Mutating an antibody against a bacterial ABM domain

The target is a bacterial ABM domain-containing protein: MFGRVGIIKHTGDTDEILKILRSKEDLFQSADGLISVTYIKISDSEFLGLSQWETKQDMENAASLVQEIMSNFMDKIAEPPMFKEGEIGYQFKK

The starting antibody Fv, numbered sequentially along each chain: VH: QVQLVQSGAEVKKPGSSVKVSCKASGGIFWLYSISWVRQAPGQGLEWMGGIIPFFGITNYAQKFQGRVTITADESSAYMELSSLRSEDTAVYYCATDPLKSSTPGLEYWGQGTLVTVSS VL: DIQMTQSPSTLSASVGDRVTITCRASQNKTRYRAWYQQKPGKAPNLLIYKTSTLHTGVPSRFSGSGSGTEFTLTISSLQPDDLATYYCQQYYGIVTFGQGTKVEVK

Computed backbone of the complex, before any changes:
Amino acid sequence: MFGRVGIIKHTGDTDEILKILRSKEDLFQSADGLISVTYIKISDSEFLGLSQWETKQDMENAASLVQEIMSNFMDKIAEPPMFKEGEIGYQFKK
Amino acid sequence: QVQLVQSGAEVKKPGSSVKVSCKASGGIFWLYSISWVRQAPGQGLEWMGGIIPFFGITNYAQKFQGRVTITADESSAYMELSSLRSEDTAVYYCATDPLKSSTPGLEYWGQGTLVTVSS
Amino acid sequence: DIQMTQSPSTLSASVGDRVTITCRASQNKTRYRAWYQQKPGKAPNLLIYKTSTLHTGVPSRFSGSGSGTEFTLTISSLQPDDLATYYCQQYYGIVTFGQGTKVEVK
């Protein structure tokens, strides 16, 4: 399993961006090998996204879907997002 | 609007490498996806690979895996093809799609760079 | 990688004819499909994306359709400016082009 985290700073409103992201579930459903996506509101102008994938290649193959999702906010992105990725070392679900 | 200007034509010997550059003007390159597409004389279009600097993602066509390296900086993208053969003689295009577009497709194309591989 | 089979390879038609070009993918990866026009000595131009949406500035005589593994480009009334080679494309992680269809005047 492979994970990717991004921190997005923007000039918009995080609650409105999250509402739009919820409206794009069809795109998430169409991403082969996507296990989960989690968004954390950090502030009105910043949020974190965490995605989990069966493989790194599955994540890279989904770049076009991520582009389509992000196109709804590209004019609001204040700076290049910080992205980190790696193998998932441990996950616990209760 | 982005305009793409590619480096000039090159003549190479078999077994060598070539690096073609693609410089953007009129935009910030991290806001684009960049693809490299080649066309041998009288032949069709062949996608080699692409990079999305905003996401830090690079993909290659299986045919070129291990021979092609695609990189980018803020204003330019680069494609390096190693172990050249005569069948690598082609026009090499860079092409881009703005990330703000909801339409993944190769909207802007460079003028092409002829690479000739001859002994 | 997905294989794309485009037909016909060459098409001879008269001005005013309806022209249909078909593309078939080896797998049903239907997320992003596009059509390109290329005139001799020039880079390709995007005509259609997402299977059926015309790119800005493309004449309305061009249309795209399709589902599953098959999609088509149609020119409702061929014009002299439409004499070119046409390529289909499918994109999921990687881009795959069809082999091209050269449209010629009878």
């Amino acid at each position: 399993m492979f994970g990717r985290v991004g921190i997005i700073k923007h000039t918009g409103d995080t609650d409105e961006i999250l509402k739009i992201l919820r409206s794009k579930e069809d795109l998430f459903q169409s991403a082969d090998g996507l296990i989960s996506v989690t968004y954390i509101k950090i502030s009105d102008s910043e949020f974190l996204g965490l995605s989990q994938w069966e493989t790194k290649q599955d994540m890279e193959n989904a770049a076009s879907l991520v582009q389509e999702i992000m196109s709804n906010f590209m004019d609001k992105i204040a700076e290049p997002p910080m992205f980190k990725e790696g193998e998932i070392g441990y996950q616990f679900k209760k | 609007q982005v305009q793409l200007v590619q480096s000039g034509a090159e003549v190479k010997k078999p077994g060598s490498s070539v690096k073609v550059s693609c410089k953007a003007s009129g935009g910030i390159f991290w806001l684009y996806s960049i693809s490299w597409v080649r066309q041998a004389p009288g032949q069709g279009l062949e996608w080699m690979g692409g990079i999305i600097p905003f996401f830090g993602i690079t993909n290659y066509a299986q045919k070129f895996q291990g021979r092609v390296t695609i990189t980018a900086d803020e204003s330019s993208a680069y494609m390096e093809l190693s172990s050249l053969r005569s069948e690598d003689t082609a026009v090499y295009y860079c092409a881009t799609d703005p990330l703000k577009s909801s339409t993944p497709g190769l909207e802007y194309w460079g003028q092409g760079t002829l690479v000739t591989v001859s002994s | 990688d997905i294989q794309m089979t485009q037909s016909p390879s060459t098409l001879s038609a008269s001005v005013g004819d309806r022209v249909t070009i078909t593309c078939r993918a080896s797998q049903n990866k239907t997320r992003y499909r596009a059509w390109y026009q290329q005139k001799p000595g020039k880079a390709p131009n995007l005509l259609i994306y997402k299977t059926s949406t015309l790119h800005t500035g493309v004449p309305s005589r061009f249309s795209g359709s399709g589902s599953g593994t098959e999609f088509t480009l149609t020119i409702s009334s061929l014009q002299p400016d439409d004499l070119a080679t046409y390529y289909c494309q499918q994109y999921y992680g990687i881009v795959t082009f069809g082999q091209g269809t050269k449209v010629e005047v009878k």

Every structure and binding effect here is a computer prediction rather than a measurement.

Problem: Light-chain R31 grazes target S30 and L65, and light-chain G93 shares a backbone hydrogen bond with target N61. What happens to binding with R31N and G93Q?

Solution: It likely goes down, so the start remains the parent sequence. Light-chain N31 makes no steady contact, Q93 trades the bond for packing, and K29 loses its salt bridge to target D32. Those polar links may matter.

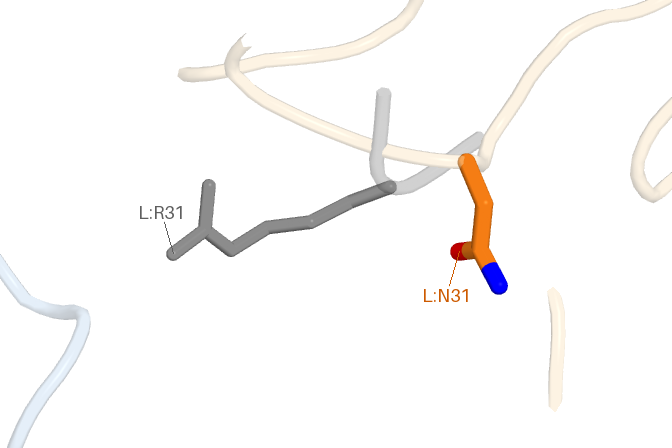
Light-chain R31N, with the old side chain overlaid in gray and the new in orange; target residues, blue in close-ups, are too distant to appear. The close-ups each come from a single predicted structure, whose polar contacts are dashed; the text counts only contacts that most of the models share.

Problem: Heavy-chain N59 hydrogen-bonds to target Q57 and the E60 backbone. If we make N59D with light-chain R31T, do we lose affinity?

Solution: Yes, predicted affinity falls sharply, and no reliable pose emerges. Aspartate may repel target E60, though neither mutation is tested alone.

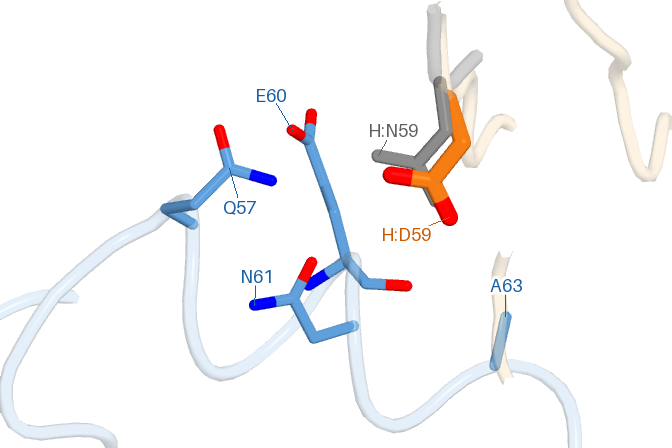
Heavy-chain N59D beside target Q57 and E60.

Problem: Heavy-chain F55 lies against target V66, M70 and F83. Light-chain Y91 touches target S64, and light-chain Y92 meets target D32, N61, A62 and L65. Imagine F55N, Y91W and Y92R together. How would affinity compare?

Solution: Expected affinity is far lower, with no dependable pose. Replacing two well-packed rings with polar groups is a plausible cause.

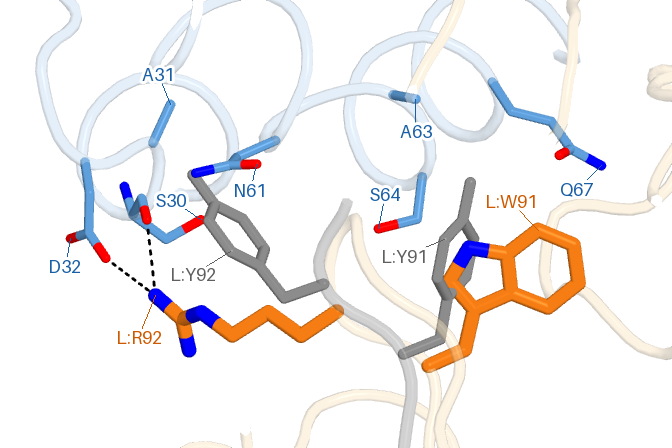
Light-chain Y92R and Y91W near target D32, N61 and S64.

Problem: Heavy-chain S101 skims target Q67 and S71. What is the effect of S101H with light-chain R31S and Y92L?

Solution: Unfavourable: modelled binding suffers. The histidine stays peripheral, and both mutated light-chain positions disengage. Leucine probably cannot replace tyrosine's packing and its hydrogen bond to the target D32 backbone.

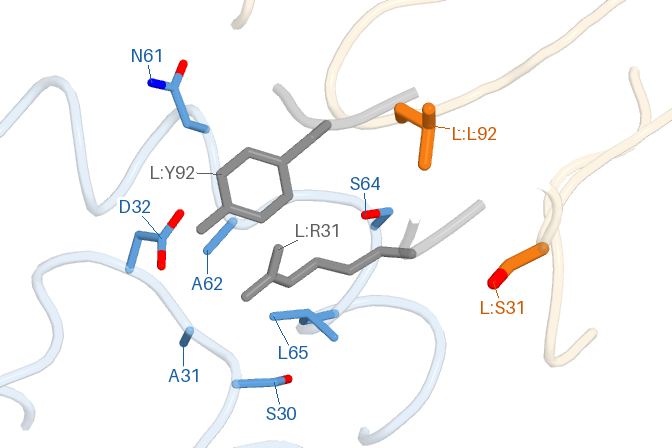
Light-chain Y92L and R31S near target S30, D32 and L65.

Problem: Light-chain Y32 rests on target S64, L65 and E68, hydrogen-bonding to the last. What happens with light-chain Y32D and Y91R?

Solution: Binding likely weakens. The aspartate only brushes target S64, and the arginine finds no steady partner. A short acid probably sits poorly near target E68.

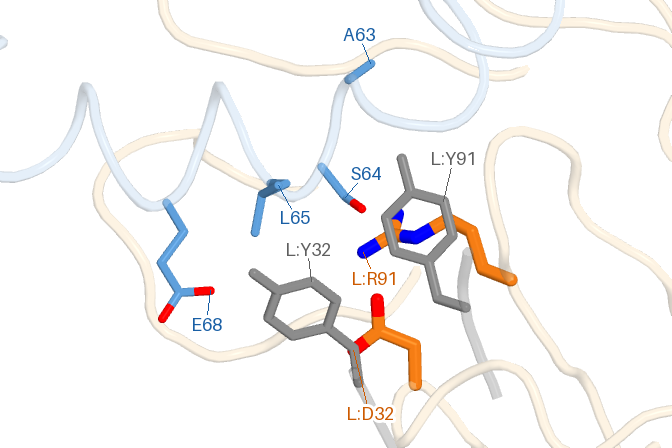
Light-chain Y32D and Y91R near target S64, L65 and E68.

Problem: Heavy-chain S33 grazes target Q67, which hydrogen-bonds to the backbone of heavy-chain P98. Do S33D and P98K cost affinity?

Solution: Yes, predicted affinity falls. Both new residues only skim target Q67, and the bond disappears. Proline's rigidity may have held the loop in position.

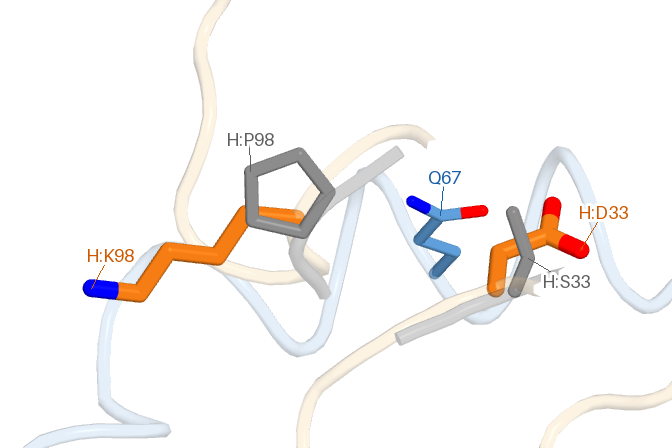
Heavy-chain S33D and P98K around target Q67.

Problem: Heavy-chain D97 also hydrogen-bonds to target Q67. How would a version with D97L and light-chain Y92H compare?

Solution: Its computed affinity is lower. Leucine cannot make that side-chain bond, and histidine gives up the tyrosine's contacts. New hydrogen bonds from light-chain Y91 to target S64 and Q67 apparently fail to compensate.

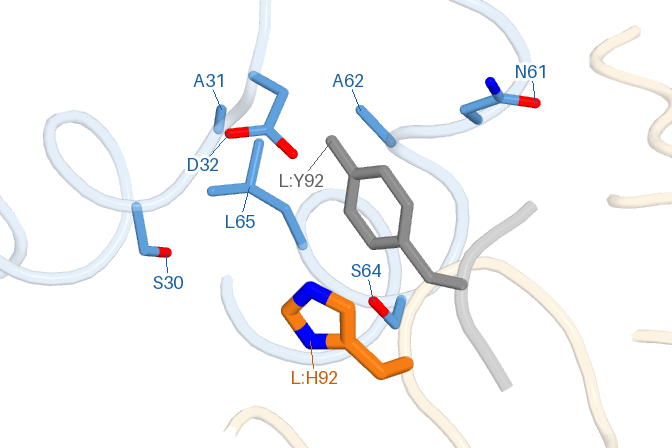
Light-chain Y92H near target D32, N61 and S64.

Problem: Heavy-chain I57 sits against target E60 and A63. How does binding respond to heavy-chain I57V and S101I plus light-chain Y32W?

Solution: It is predicted to suffer badly. Without a trustworthy pose, contacts cannot explain why, though tryptophan may be too bulky for the tyrosine's place.

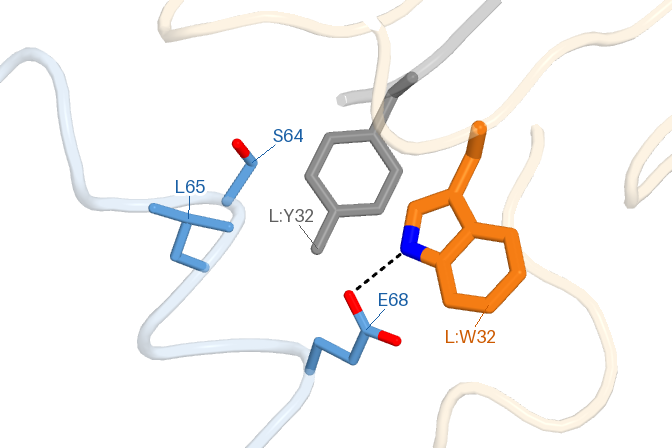
Light-chain Y32W beside target S64, L65 and E68.

Problem: Besides its nonpolar packing, heavy-chain F55 bonds to target R4 through its own backbone. What happens with F55Y and light-chain Y32I?

Solution: Binding likely goes down. The tyrosine adds a hydrogen bond to target R4 but leaves M70, while the isoleucine keeps only target S64. Losing M70, L65 and E68 on the target may outweigh the added bond.

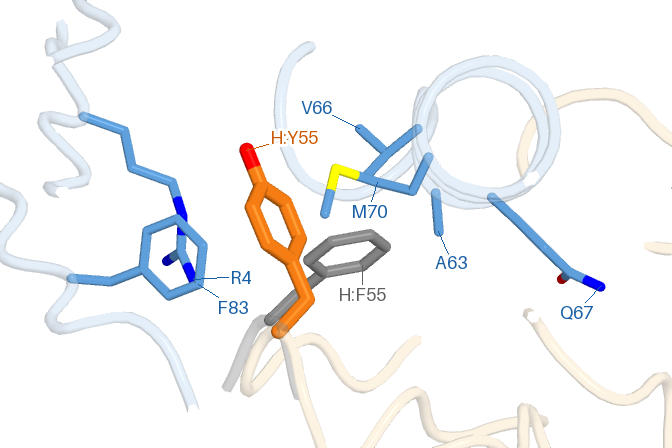
Heavy-chain F55Y among target R4, V66, M70 and F83.

Problem: Heavy-chain W30 covers target E79 and P80. If we make W30V and light-chain R31Q, do we lose affinity?

Solution: Yes, predicted affinity plunges, with no credible pose to inspect. Every step replacing light-chain R31 has fared worse, which hints that it matters, although it never changes alone.

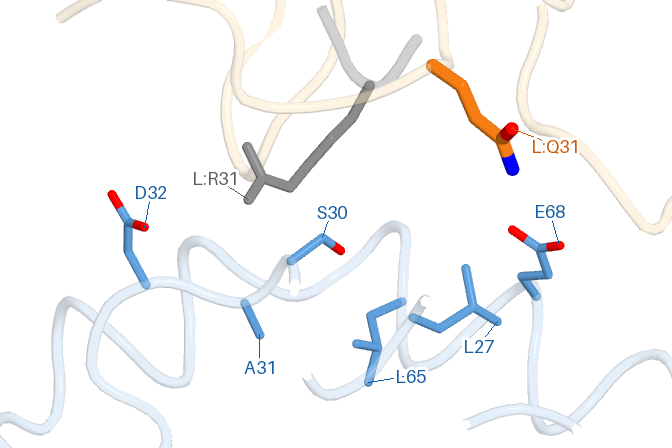
Light-chain R31Q near target L27, S30 and L65.

Problem: Heavy-chain I52 touches target A63, and heavy-chain P104 touches target S64 and Q67. Imagine heavy-chain S33A, I52L and P104L. How would affinity compare?

Solution: Expected affinity is higher, and this becomes the parent sequence. Heavy-chain A33 and L52 keep their predecessors' contacts, while L104 lies along target Q67 and E68. Heavy-chain S102 and light-chain Y91 gain hydrogen bonds to target Q67, though light-chain K50 loses its salt bridge to target E68. Removing this proline may let the loop settle around the glutamine.

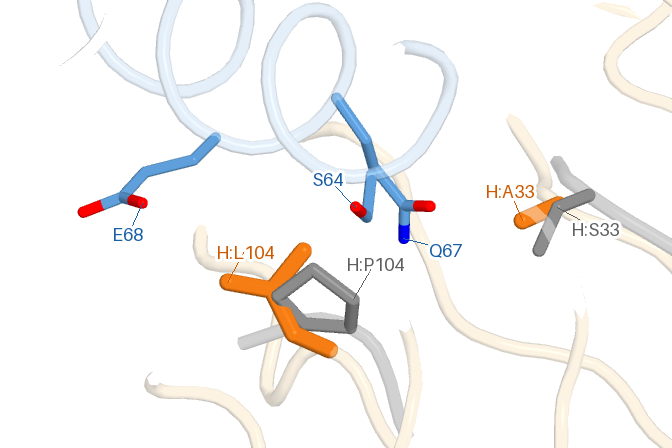
Heavy-chain P104L and S33A with target S64, Q67 and E68.

Problem: Heavy-chain G56 brushes target R4, while light-chain Y91 now contacts target S64 and Q67. What is the effect of G56E and Y91N?

Solution: Favourable: modelled binding improves, and both mutations carry forward. Heavy-chain E56 reaches target F83, and heavy-chain I57 adds target V66. The asparagine only grazes target S64, so broader heavy-chain packing may explain the gain.

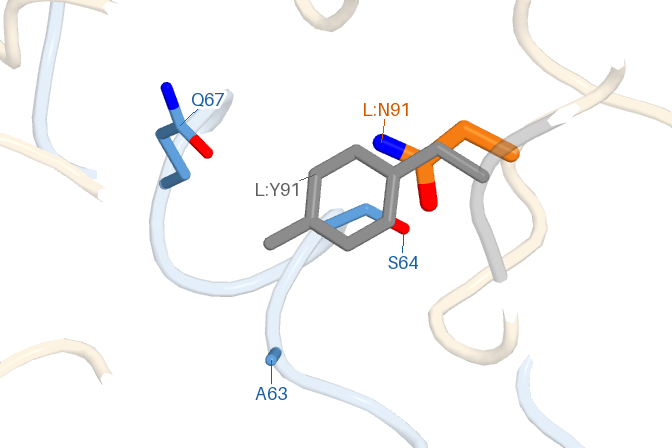
Light-chain Y91N near target A63, S64 and Q67.

Problem: Heavy-chain I57 now spans target E60, A63 and V66, and heavy-chain N59 still bonds to the target E60 backbone. What happens with I57L and N59G?

Solution: Binding likely drops. Leucine swaps target E60 for R4, and glycine makes no lasting contact. Letting go of E60 at both positions probably hurts.

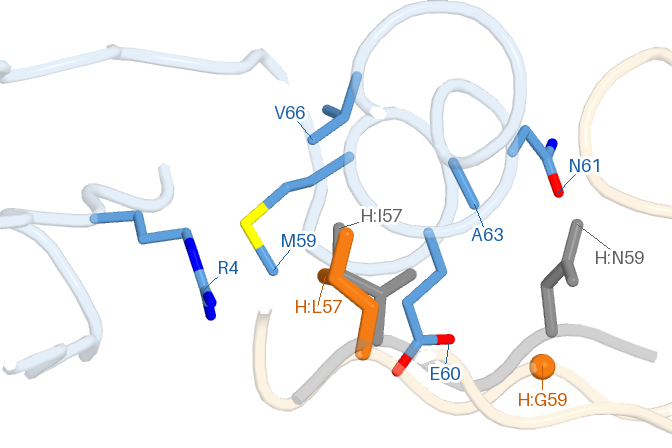
Heavy-chain I57L and N59G near target R4, E60 and V66.

Problem: Heavy-chain W30 touches target P80, and heavy-chain F54 covers target M74, I77, P80 and P81. Do W30R and F54M cost affinity?

Solution: No, predicted affinity rises, and both join the parent sequence. Arginine keeps target P80, methionine keeps only P81, and light-chain Y32 regains target L65. These contacts do not readily explain the gain, though arginine's charge may suit nearby target E79.

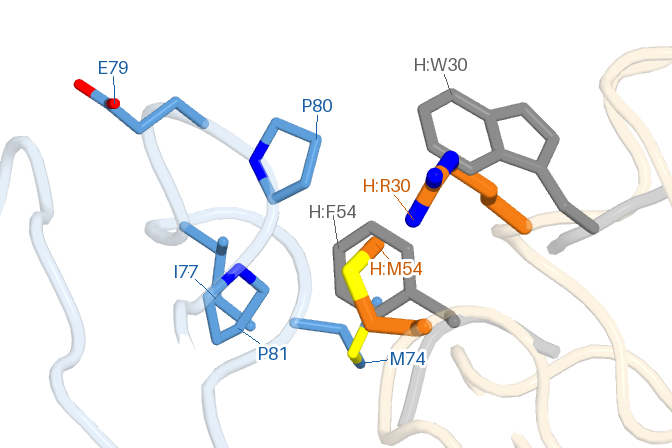
Heavy-chain F54M and W30R near target M74, E79, P80 and P81.

Problem: Heavy-chain L104 now contacts target S64, Q67 and E68, while light-chain N91 skims target S64. How would a version with L104P and N91D compare?

Solution: Its computed affinity is lower. Aspartate gains a hydrogen bond to target S64, but proline retains only that serine, and heavy-chain S102 loses its bond to target Q67. This fits the idea that leucine helps arrange the loop.

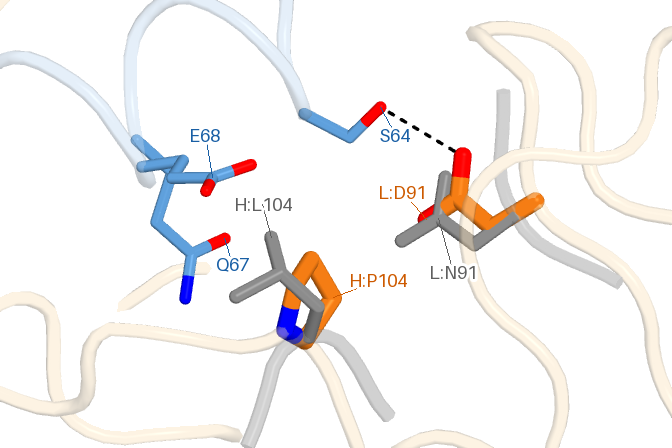
Heavy-chain L104P and light-chain N91D with target S64, Q67 and E68.

Problem: Heavy-chain A33 grazes target Q67, and heavy-chain L99 rests on target Q67 and M74. What do A33G and L99Y do to binding?

Solution: Predicted binding suffers greatly. Tyrosine keeps leucine's partners, but glycine disengages, heavy-chain S102 loses its bond to target Q67, and heavy-chain E56 leaves target F83. Added bulk or flexibility may unsettle the loops.

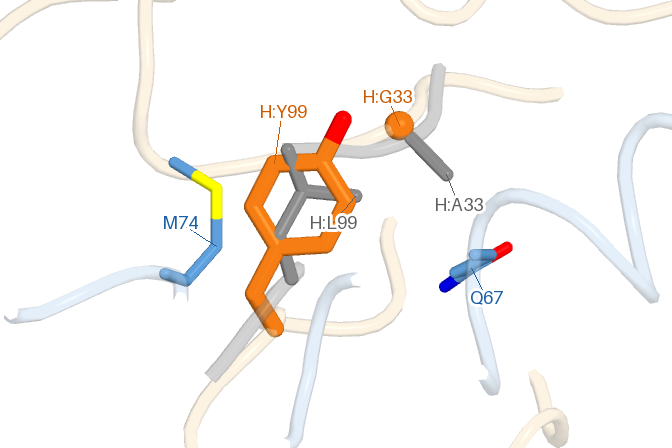
Heavy-chain L99Y and A33G near target Q67 and M74.

The best design carries heavy-chain W30R, S33A, I52L, F54M, G56E and P104L plus light-chain Y91N, and is predicted to bind far better than the start: VH: QVQLVQSGAEVKKPGSSVKVSCKASGGIFRLYAISWVRQAPGQGLEWMGGILPMFEITNYAQKFQGRVTITADESSAYMELSSLRSEDTAVYYCATDPLKSSTLGLEYWGQGTLVTVSS VL: DIQMTQSPSTLSASVGDRVTITCRASQNKTRYRAWYQQKPGKAPNLLIYKTSTLHTGVPSRFSGSGSGTEFTLTISSLQPDDLATYYCQQNYGIVTFGQGTKVEVK

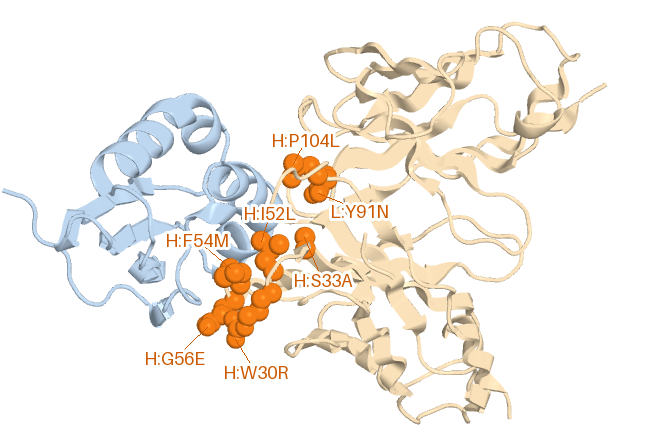
The final complex, with the target pale blue, the binder pale orange and mutated side chains as orange spheres.

Because mutations always come in groups, preferences at single positions are inferences. The predictions favour surrounding target Q67 with hydrogen-bond partners at heavy-chain D97 and S102 and leucines at heavy-chain 99 and 104. They also favour nonpolar heavy-chain L52, M54, F55 and I57 across target A63, V66, M70, P81 and F83, flanked by long, charged heavy-chain R30 and E56. Heavy-chain N59 offers a neutral amide to target E60, light-chain Y32 a ring and hydroxyl to target L65 and E68, and light-chain K29 a positive charge to target D32.

The predictions lean against replacing light-chain R31, Y32 or Y92, putting an acid or glycine at heavy-chain 59, restoring proline at heavy-chain 104, or pairing heavy-chain A33G with L99Y. They also disfavour several designs that gain a hydrogen bond while giving up established contacts.